Client: My target is a LytTR family transcriptional regulator from Bacillota, possibly just one domain of it: MGVNMKIKLIIDKKYEDTQILICAKENTKEVKKIYHTVESAVNAGITAYDGDKVSILSSADIIHIYTQDLKVYAATVNGIYRLHQRLYELEQELDESRFIRVSNSEIVNIKKIKRMDTSLAGTIRMYLDCGREVYVSRRYVTKIKKALGI

The starting design is a 68-residue minibinder: DMAKKAAAITQKVLSKVFGVKEPTVPYKDPPEKTQKFGNVTVKVKRDKDGNVEIKATKGDISIIILIN

Co-folded model of the target and the binder:
């Protein structure tokens, strides 16, 4: 055995200036699981569930993501889907320029906000393209005003 | 933005592969910071040009995320 004792698995997203190296002694099952986890994380799709059916959502189709009855859902142009990620995971995976967390239970797609009402002290009411209303909780109001320039 | 994405990828590996509950990896901190999650060490470095390196190590396995 004369070549090298370490392996490097490279995931290169040059268009995003991101390179990921997975360095290990050998390509075990754990290393393969790491590789697939990283590869899935750098791809744009979000796995979503409609009963027993599985779909991959484009983030562009998502209007908002919310919790209901301790479960996470995405409301999209094509319907409502169950997600298996937690909101904090989705907040970190989704593009910050397009998605913003507005409460402990809600993430909103900025491009899907029809209008906002900021006349009430201590809150912001958002009207979404789908006709639903979402309120920014008091804890998030300062962050939202700064992020949206309002 | 790219540092936040790198941190998110790292957090996903910590959670889904290494079993860490709700890990938080800082991406806005000073040029260098080290955190430990049990037997996993995460080191975040930011250089003068804004390039970010996040290295997560568990035993013989290192995951290095580079943003240039």
């Amino acid at each position: 055995m004369g070549v090298n004792m370490k392996i490097k698995l490279i995931i290169d997203k040059k268009y995003e200036d991101t390179q990921i190296l997975i360095c290990a002694k050998e390509n075990t099952k754990e290393v393969k699981k790491i590789y697939h986890t990283v590869e899935s994380a750098v791809n744009a799709g979000i796995t979503a569930y409609d009963g027993d059916k599985v779909s991959i959502l484009s983030s562009a189709d998502i209007i908002h993501i919310y919790t209901q009855d301790l479960k996470v859902y995405a409301a999209t142009v094509n319907g409502i889907y169950r997600l298996h990620q937690r909101l904090y995971e989705l907040e970190q995976e989704l593009d910050e320029s397009r998605f913003i967390r507005v409460s402990n239970s809600e993430i909103v797609n900025i491009k899907k906000i029809k209008r906002m009402d900021t006349s009430l002290a201590g809150t912001i009411r958002m009207y979404l393209d789908c006709g639903r209303e979402v309120y920014v909780s008091r804890r998030y109001v300062t962050k939202i005003k700064k992020a949206l320039g309002i | 933005d790219m540092a936040k994405k790198a941190a998110a990828i790292t957090q996903k590996v910590l959670s889904k592969v290494f079993g860490v509950k709700e890990p938080t990896v800082p991406y806005k901190d000073p040029p260098e910071k080290t955190q430990k999650f049990g037997n996993v060490t995460v080191k975040v470095k930011r250089d003068k040009d804004g390039n970010v390196e996040i290295k997560a190590t568990k035993g013989d396995i290192s995951i290095i995320i580079l943003i240039n």

Where does it sit?

Consultant: The binder's fourth strand pairs with a target strand, with S62, I64, L66 and loop residue N68 making backbone hydrogen bonds to target C23, L21, Q19 and D17, respectively. Binder I61 and V17, the latter on the first helix, lean against the target helix carrying I34. All structures and binding effects here are computed rather than measured, so they may be mistaken.

Client: Binder K12, on the helix, grazes target A41. What does K12→Y do?

Consultant: It ranks about level with the start, which remains the incumbent, our best design so far. Y12 rests against target T37, A41 and I56, and binder A8 gains target V54, S55 and I56. The contacts don't explain why this brings no advantage.

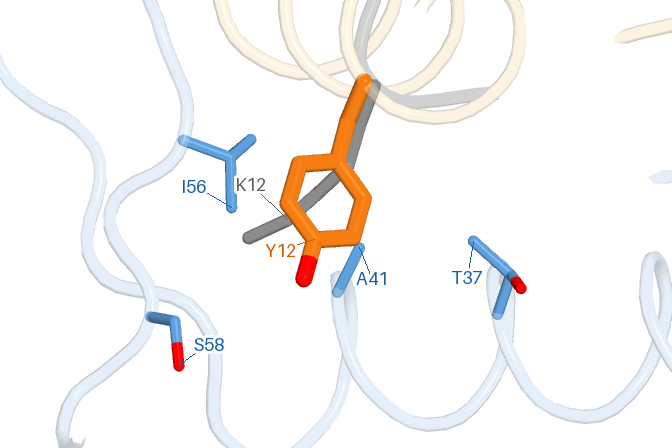
K12→Y near target T37, A41, I56 and S58, with the old side chain gray, the new one orange and target residues blue. Here and below, any dashes link polar atoms that lie close in one sampled model; the text counts only contacts that most of the models share.

Client: And I64→N, where the binder backbone pairs with target L21?

Consultant: That design ranks far worse and has no reliable predicted placement. Asparagine can make the same backbone bonds, so the likely loss is isoleucine's hydrophobic surface and preference for strands.

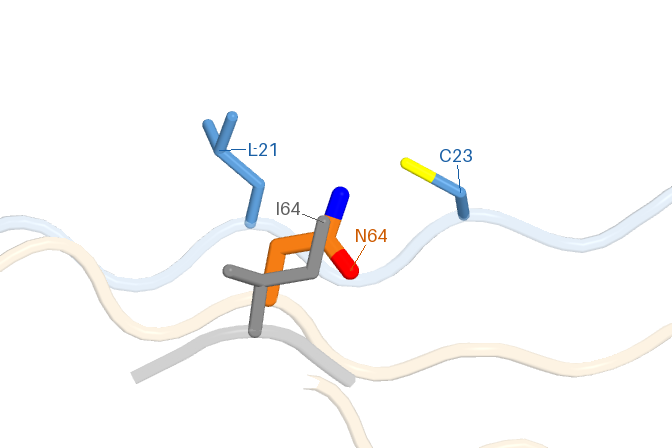
I64→N beside target L21 and C23.

Client: What about K4→Q/I63→S/I65→V? Binder K4 brushes target E96, I63 lightly contacts target I20, L21, I22 and I34, and I65 rests on target I20.

Consultant: Together they rank far worse, leaving the pose uncertain. Shrinking two hydrophobic strand residues may hollow out the interface, but no single substitution can be blamed.

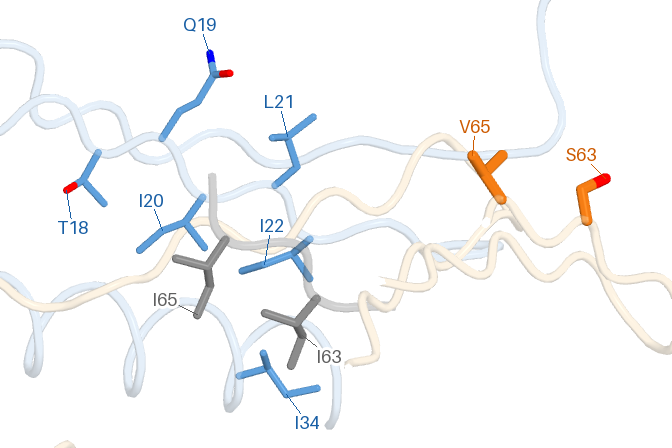
I63→S/I65→V overlaid on the earlier pose, near target I20, L21, I22 and I34.

Client: Binder V13 just reaches target V38. How does V13→M fare?

Consultant: It ranks worse, with no dependable placement. Perhaps the longer methionine fits poorly between the binder and target helices.

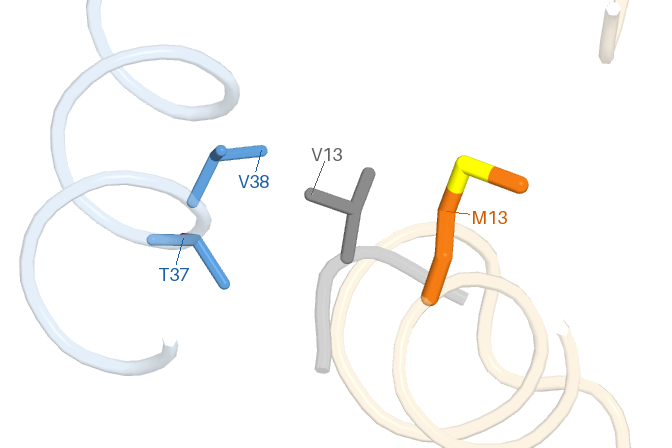
V13→M beside target T37 and V38.

Client: Binder D60 lies in a loop against target K25. What happens with D60→Y?

Consultant: The ranking is far worse, and the binder's position is unresolved. Tyrosine removes a negative charge beside a lysine, which plausibly costs a useful attraction.

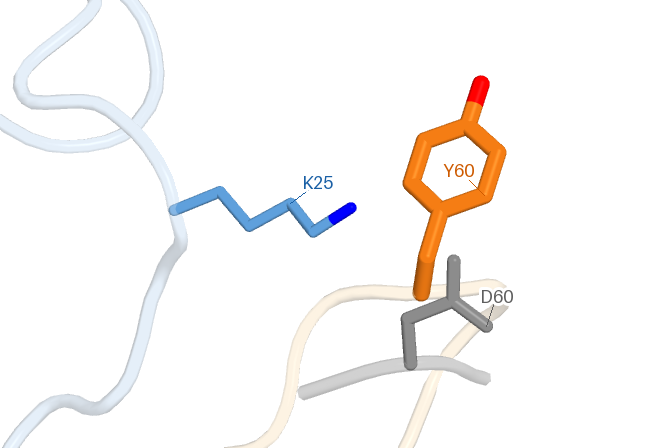
D60→Y beside target K25.

Client: And K5→R? That binder lysine has only glancing contact with target E16.

Consultant: It ranks about the same, so it isn't kept. R5 forms a salt bridge with target E16 and a hydrogen bond to target T18, but these may be too exposed to water to add much.

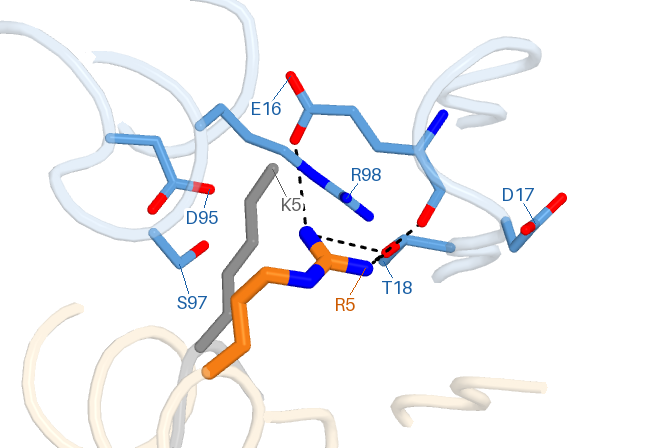
K5→R in the new pose, near target E16, D17 and T18.

Client: Back at binder D60, next to target K25, what about D60→V?

Consultant: It ranks far worse, without a trustworthy pose. Since both a small and a large replacement do poorly, losing aspartate's charge or its fit to the loop seems more important than size.

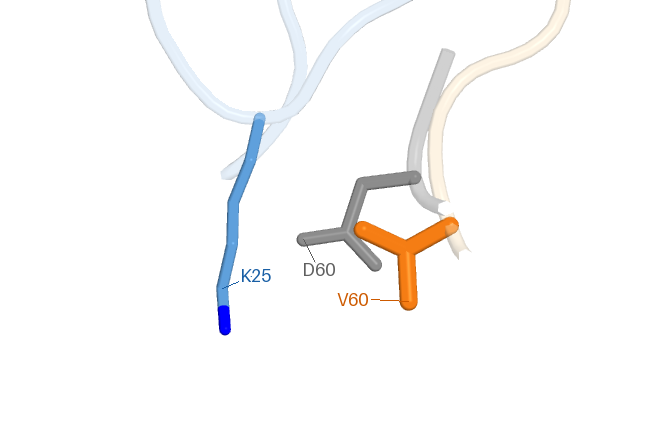
D60→V overlaid on the earlier pose, beside target K25.

Client: Binder S62 pairs through its backbone with target C23. What does S62→F give?

Consultant: A design that ranks worse and cannot be placed with confidence. The bulky ring may interfere with the strands coming together.

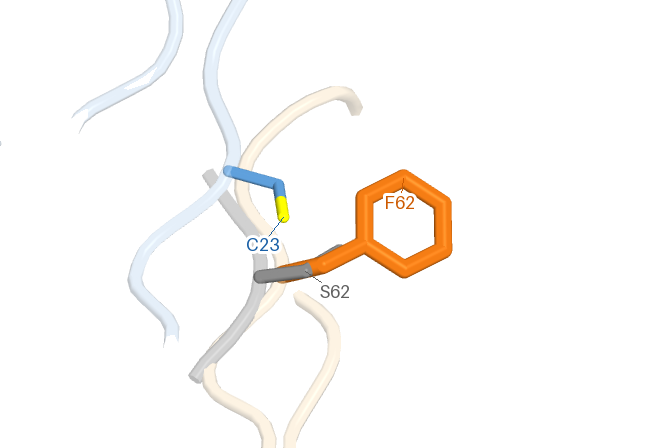
S62→F beside target C23.

Client: How about I9→Y/P23→I/I63→F? Binder I9 skims target I20 and V42, P23 has no lasting target contact, and I63 lightly meets target I20, L21, I22 and I34.

Consultant: This combination ranks far worse, and no clear pose emerges. The aromatic rings could crowd the interface, or losing proline could alter the binder loop; these effects can't be separated.

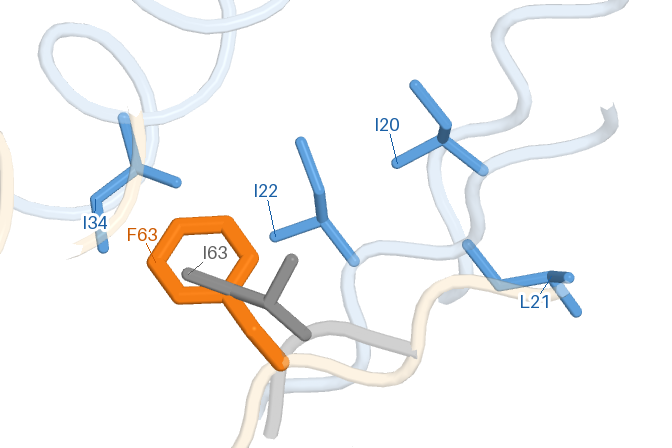
I63→F overlaid on the earlier pose, among target I20, L21, I22 and I34.

Client: What about I64→T, at the binder's backbone pairing with target L21?

Consultant: It ranks worse than the incumbent, with an uncertain placement. Threonine keeps isoleucine's branching but is smaller and polar, which suggests hydrophobicity matters here as well as strand preference.

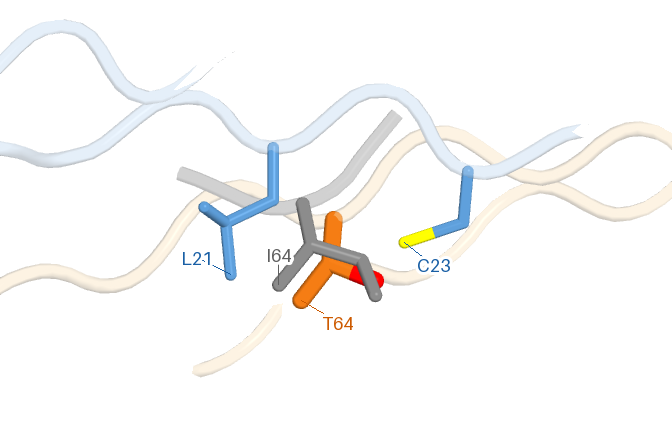
I64→T beside target L21 and C23.

Client: And I63→L alone? That binder strand residue makes only light contact with target I20, L21, I22 and I34.

Consultant: It ranks better and becomes the incumbent. L63 still only grazes target I20, L21 and I22, and reaches target V38 in place of I34. Elsewhere, binder V13 gains target I34, binder Q11 meets target Q92, and binder K4 hydrogen-bonds to the backbone of target L94. Binder V17 and I61 lose target T37 and I34, respectively. Leucine's different branching probably lets the interface settle differently while staying hydrophobic.

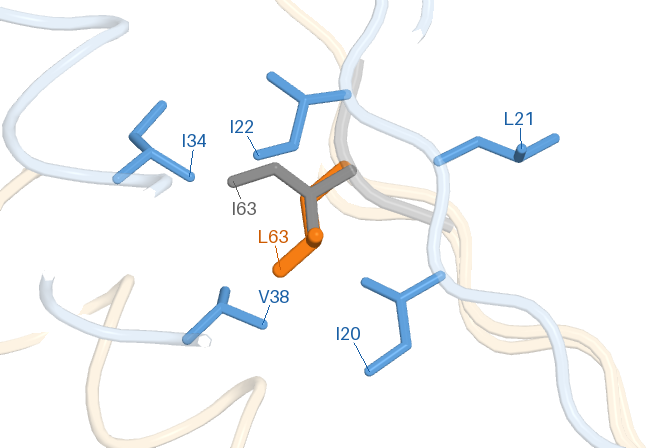
I63→L among target I20, L21, I22, I34 and V38.

Client: In this incumbent, binder K5 has no steady partner on the target. What does K5→R do here?

Consultant: The ranking hardly moves, and the incumbent stays. R5 only brushes target V42, while binder K28 loses a salt bridge to target E96.

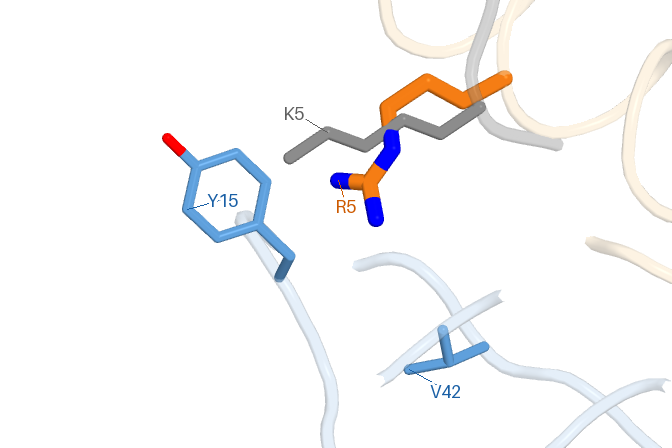
K5→R near target Y15 and V42.

Client: What about K4→A/K5→R/I67→V? Binder K4 bonds to the backbone of target L94, K5 lacks a steady contact, and I67 skims target D17 and T18.

Consultant: This design ranks better, and all three carry forward. A4 sits against target Y49. R5 hydrogen-bonds to target T47 and the backbones of A41, V42 and G45, and leans on target I56. V67 keeps the same faint contacts. Binder A8 gains target V54, S55 and I56, while contacts with target Y88, Q92 and E93 disappear. The helix seems to find a different seat, with arginine capping the end of a target helix. Since K5→R alone changes little, the credit belongs to the combination.

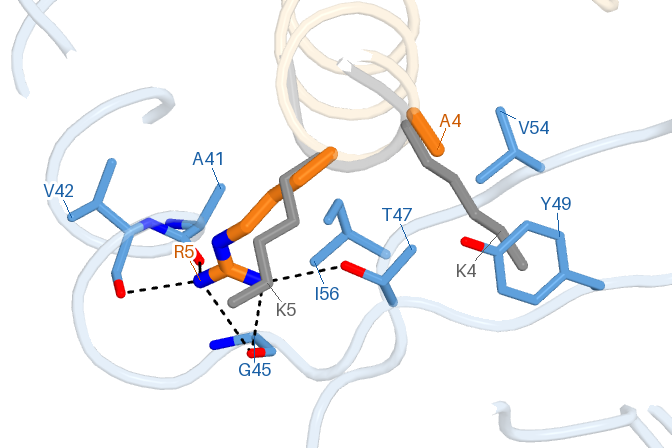
K4→A/K5→R in the new pose, near target A41, V42, G45, T47, Y49 and I56.

Client: And S62→E, at the binder's backbone pairing with target C23?

Consultant: It ranks about level with the incumbent and isn't adopted. The backbone bond persists, and glutamate apparently adds nothing useful.

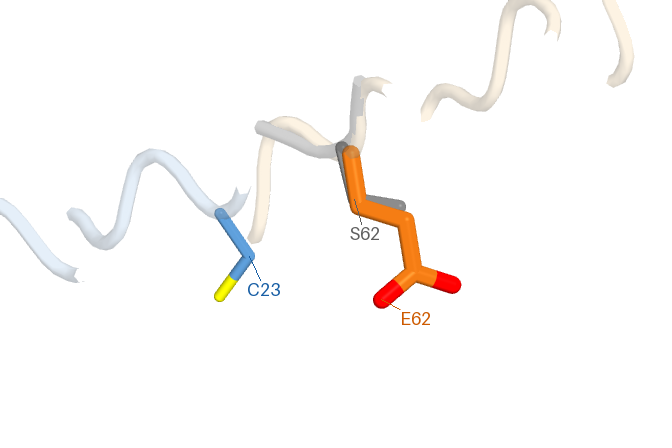
S62→E beside target C23.

Client: Binder A8 now nestles against target V54, S55 and I56. How does A8→R do?

Consultant: It ranks worse. R8 makes a salt bridge with target D95, but binder A4 loses target Y49, and binder R5 loses its bonds to target A41 and G45. The long side chain probably pushes the helix out of its close fit.

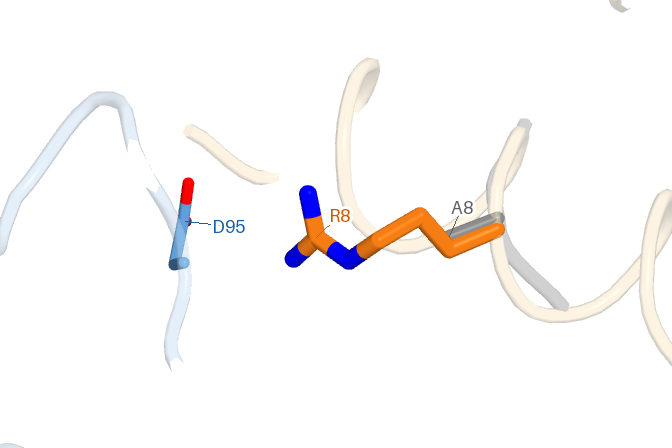
A8→R in the new pose, beside target D95.

Client: Binder K12 lies against target T37 and I56 and hydrogen-bonds to the latter's backbone. What about K12→L?

Consultant: That ranks better, giving a new incumbent. L12 keeps both neighbours without the hydrogen bond. Binder F18 gains target E30, and binder K16 loses target T37. Leucine may suit this largely nonpolar patch by sparing the burial of a charge. Tyrosine brings no gain here, though in a different background, so shape or helix position may also count.

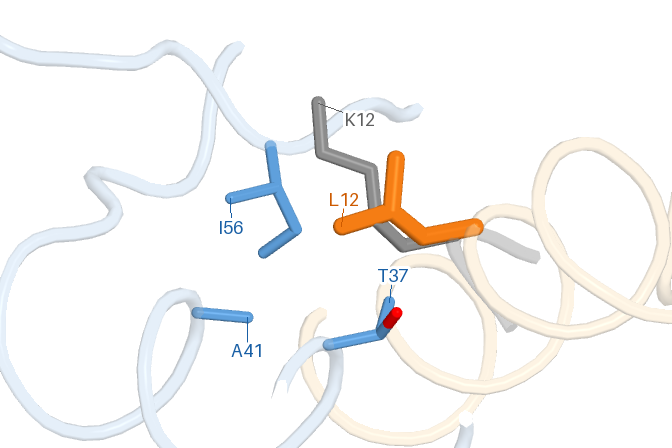
K12→L near target T37, A41 and I56.

Client: Which design is best overall?

Consultant: The one carrying K4→A/K5→R/K12→L/I63→L/I67→V. It ranks far better than the start and has a confidently predicted interface: DMAARAAAITQLVLSKVFGVKEPTVPYKDPPEKTQKFGNVTVKVKRDKDGNVEIKATKGDISLIILVN

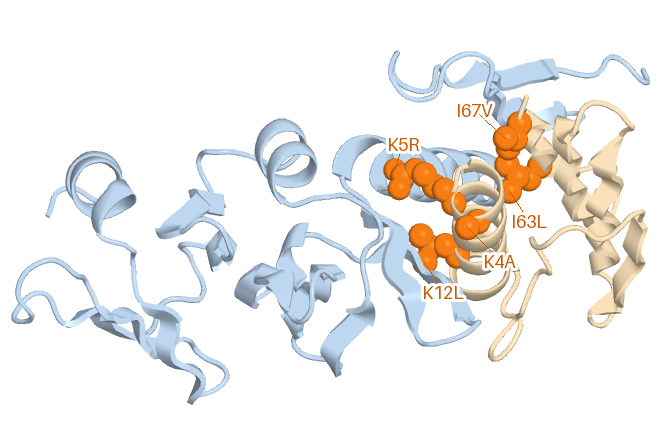
The whole final complex, with the target pale blue, the binder pale orange and side chains that differ from the start as orange spheres.

Client: What does this target want from a binder?

Consultant: The predictions favor a binder strand paired through positions 62, 64 and 66 with target C23, L21 and Q19. That strand is largely aliphatic, with I61, L63, I64 and I65, while position 62 accepts serine or glutamate. Just before it, binder D60 supplies a negative charge for target K25.

On the binder helix, they favor small residues at 4 and 8 against target Y49 and V54 to I56, together with an arginine at 5 reaching the target backbone around V42. Binder I9, L12, V13, V17 and F18 form a hydrophobic face along the target helix and nearby I56.

They disfavor polar residues at binder position 64, replacing D60 with tyrosine or valine, arginine at 8, methionine at 13 and phenylalanine at 62. Serine and phenylalanine at 63 are also suspect, though that evidence comes only from combined substitutions.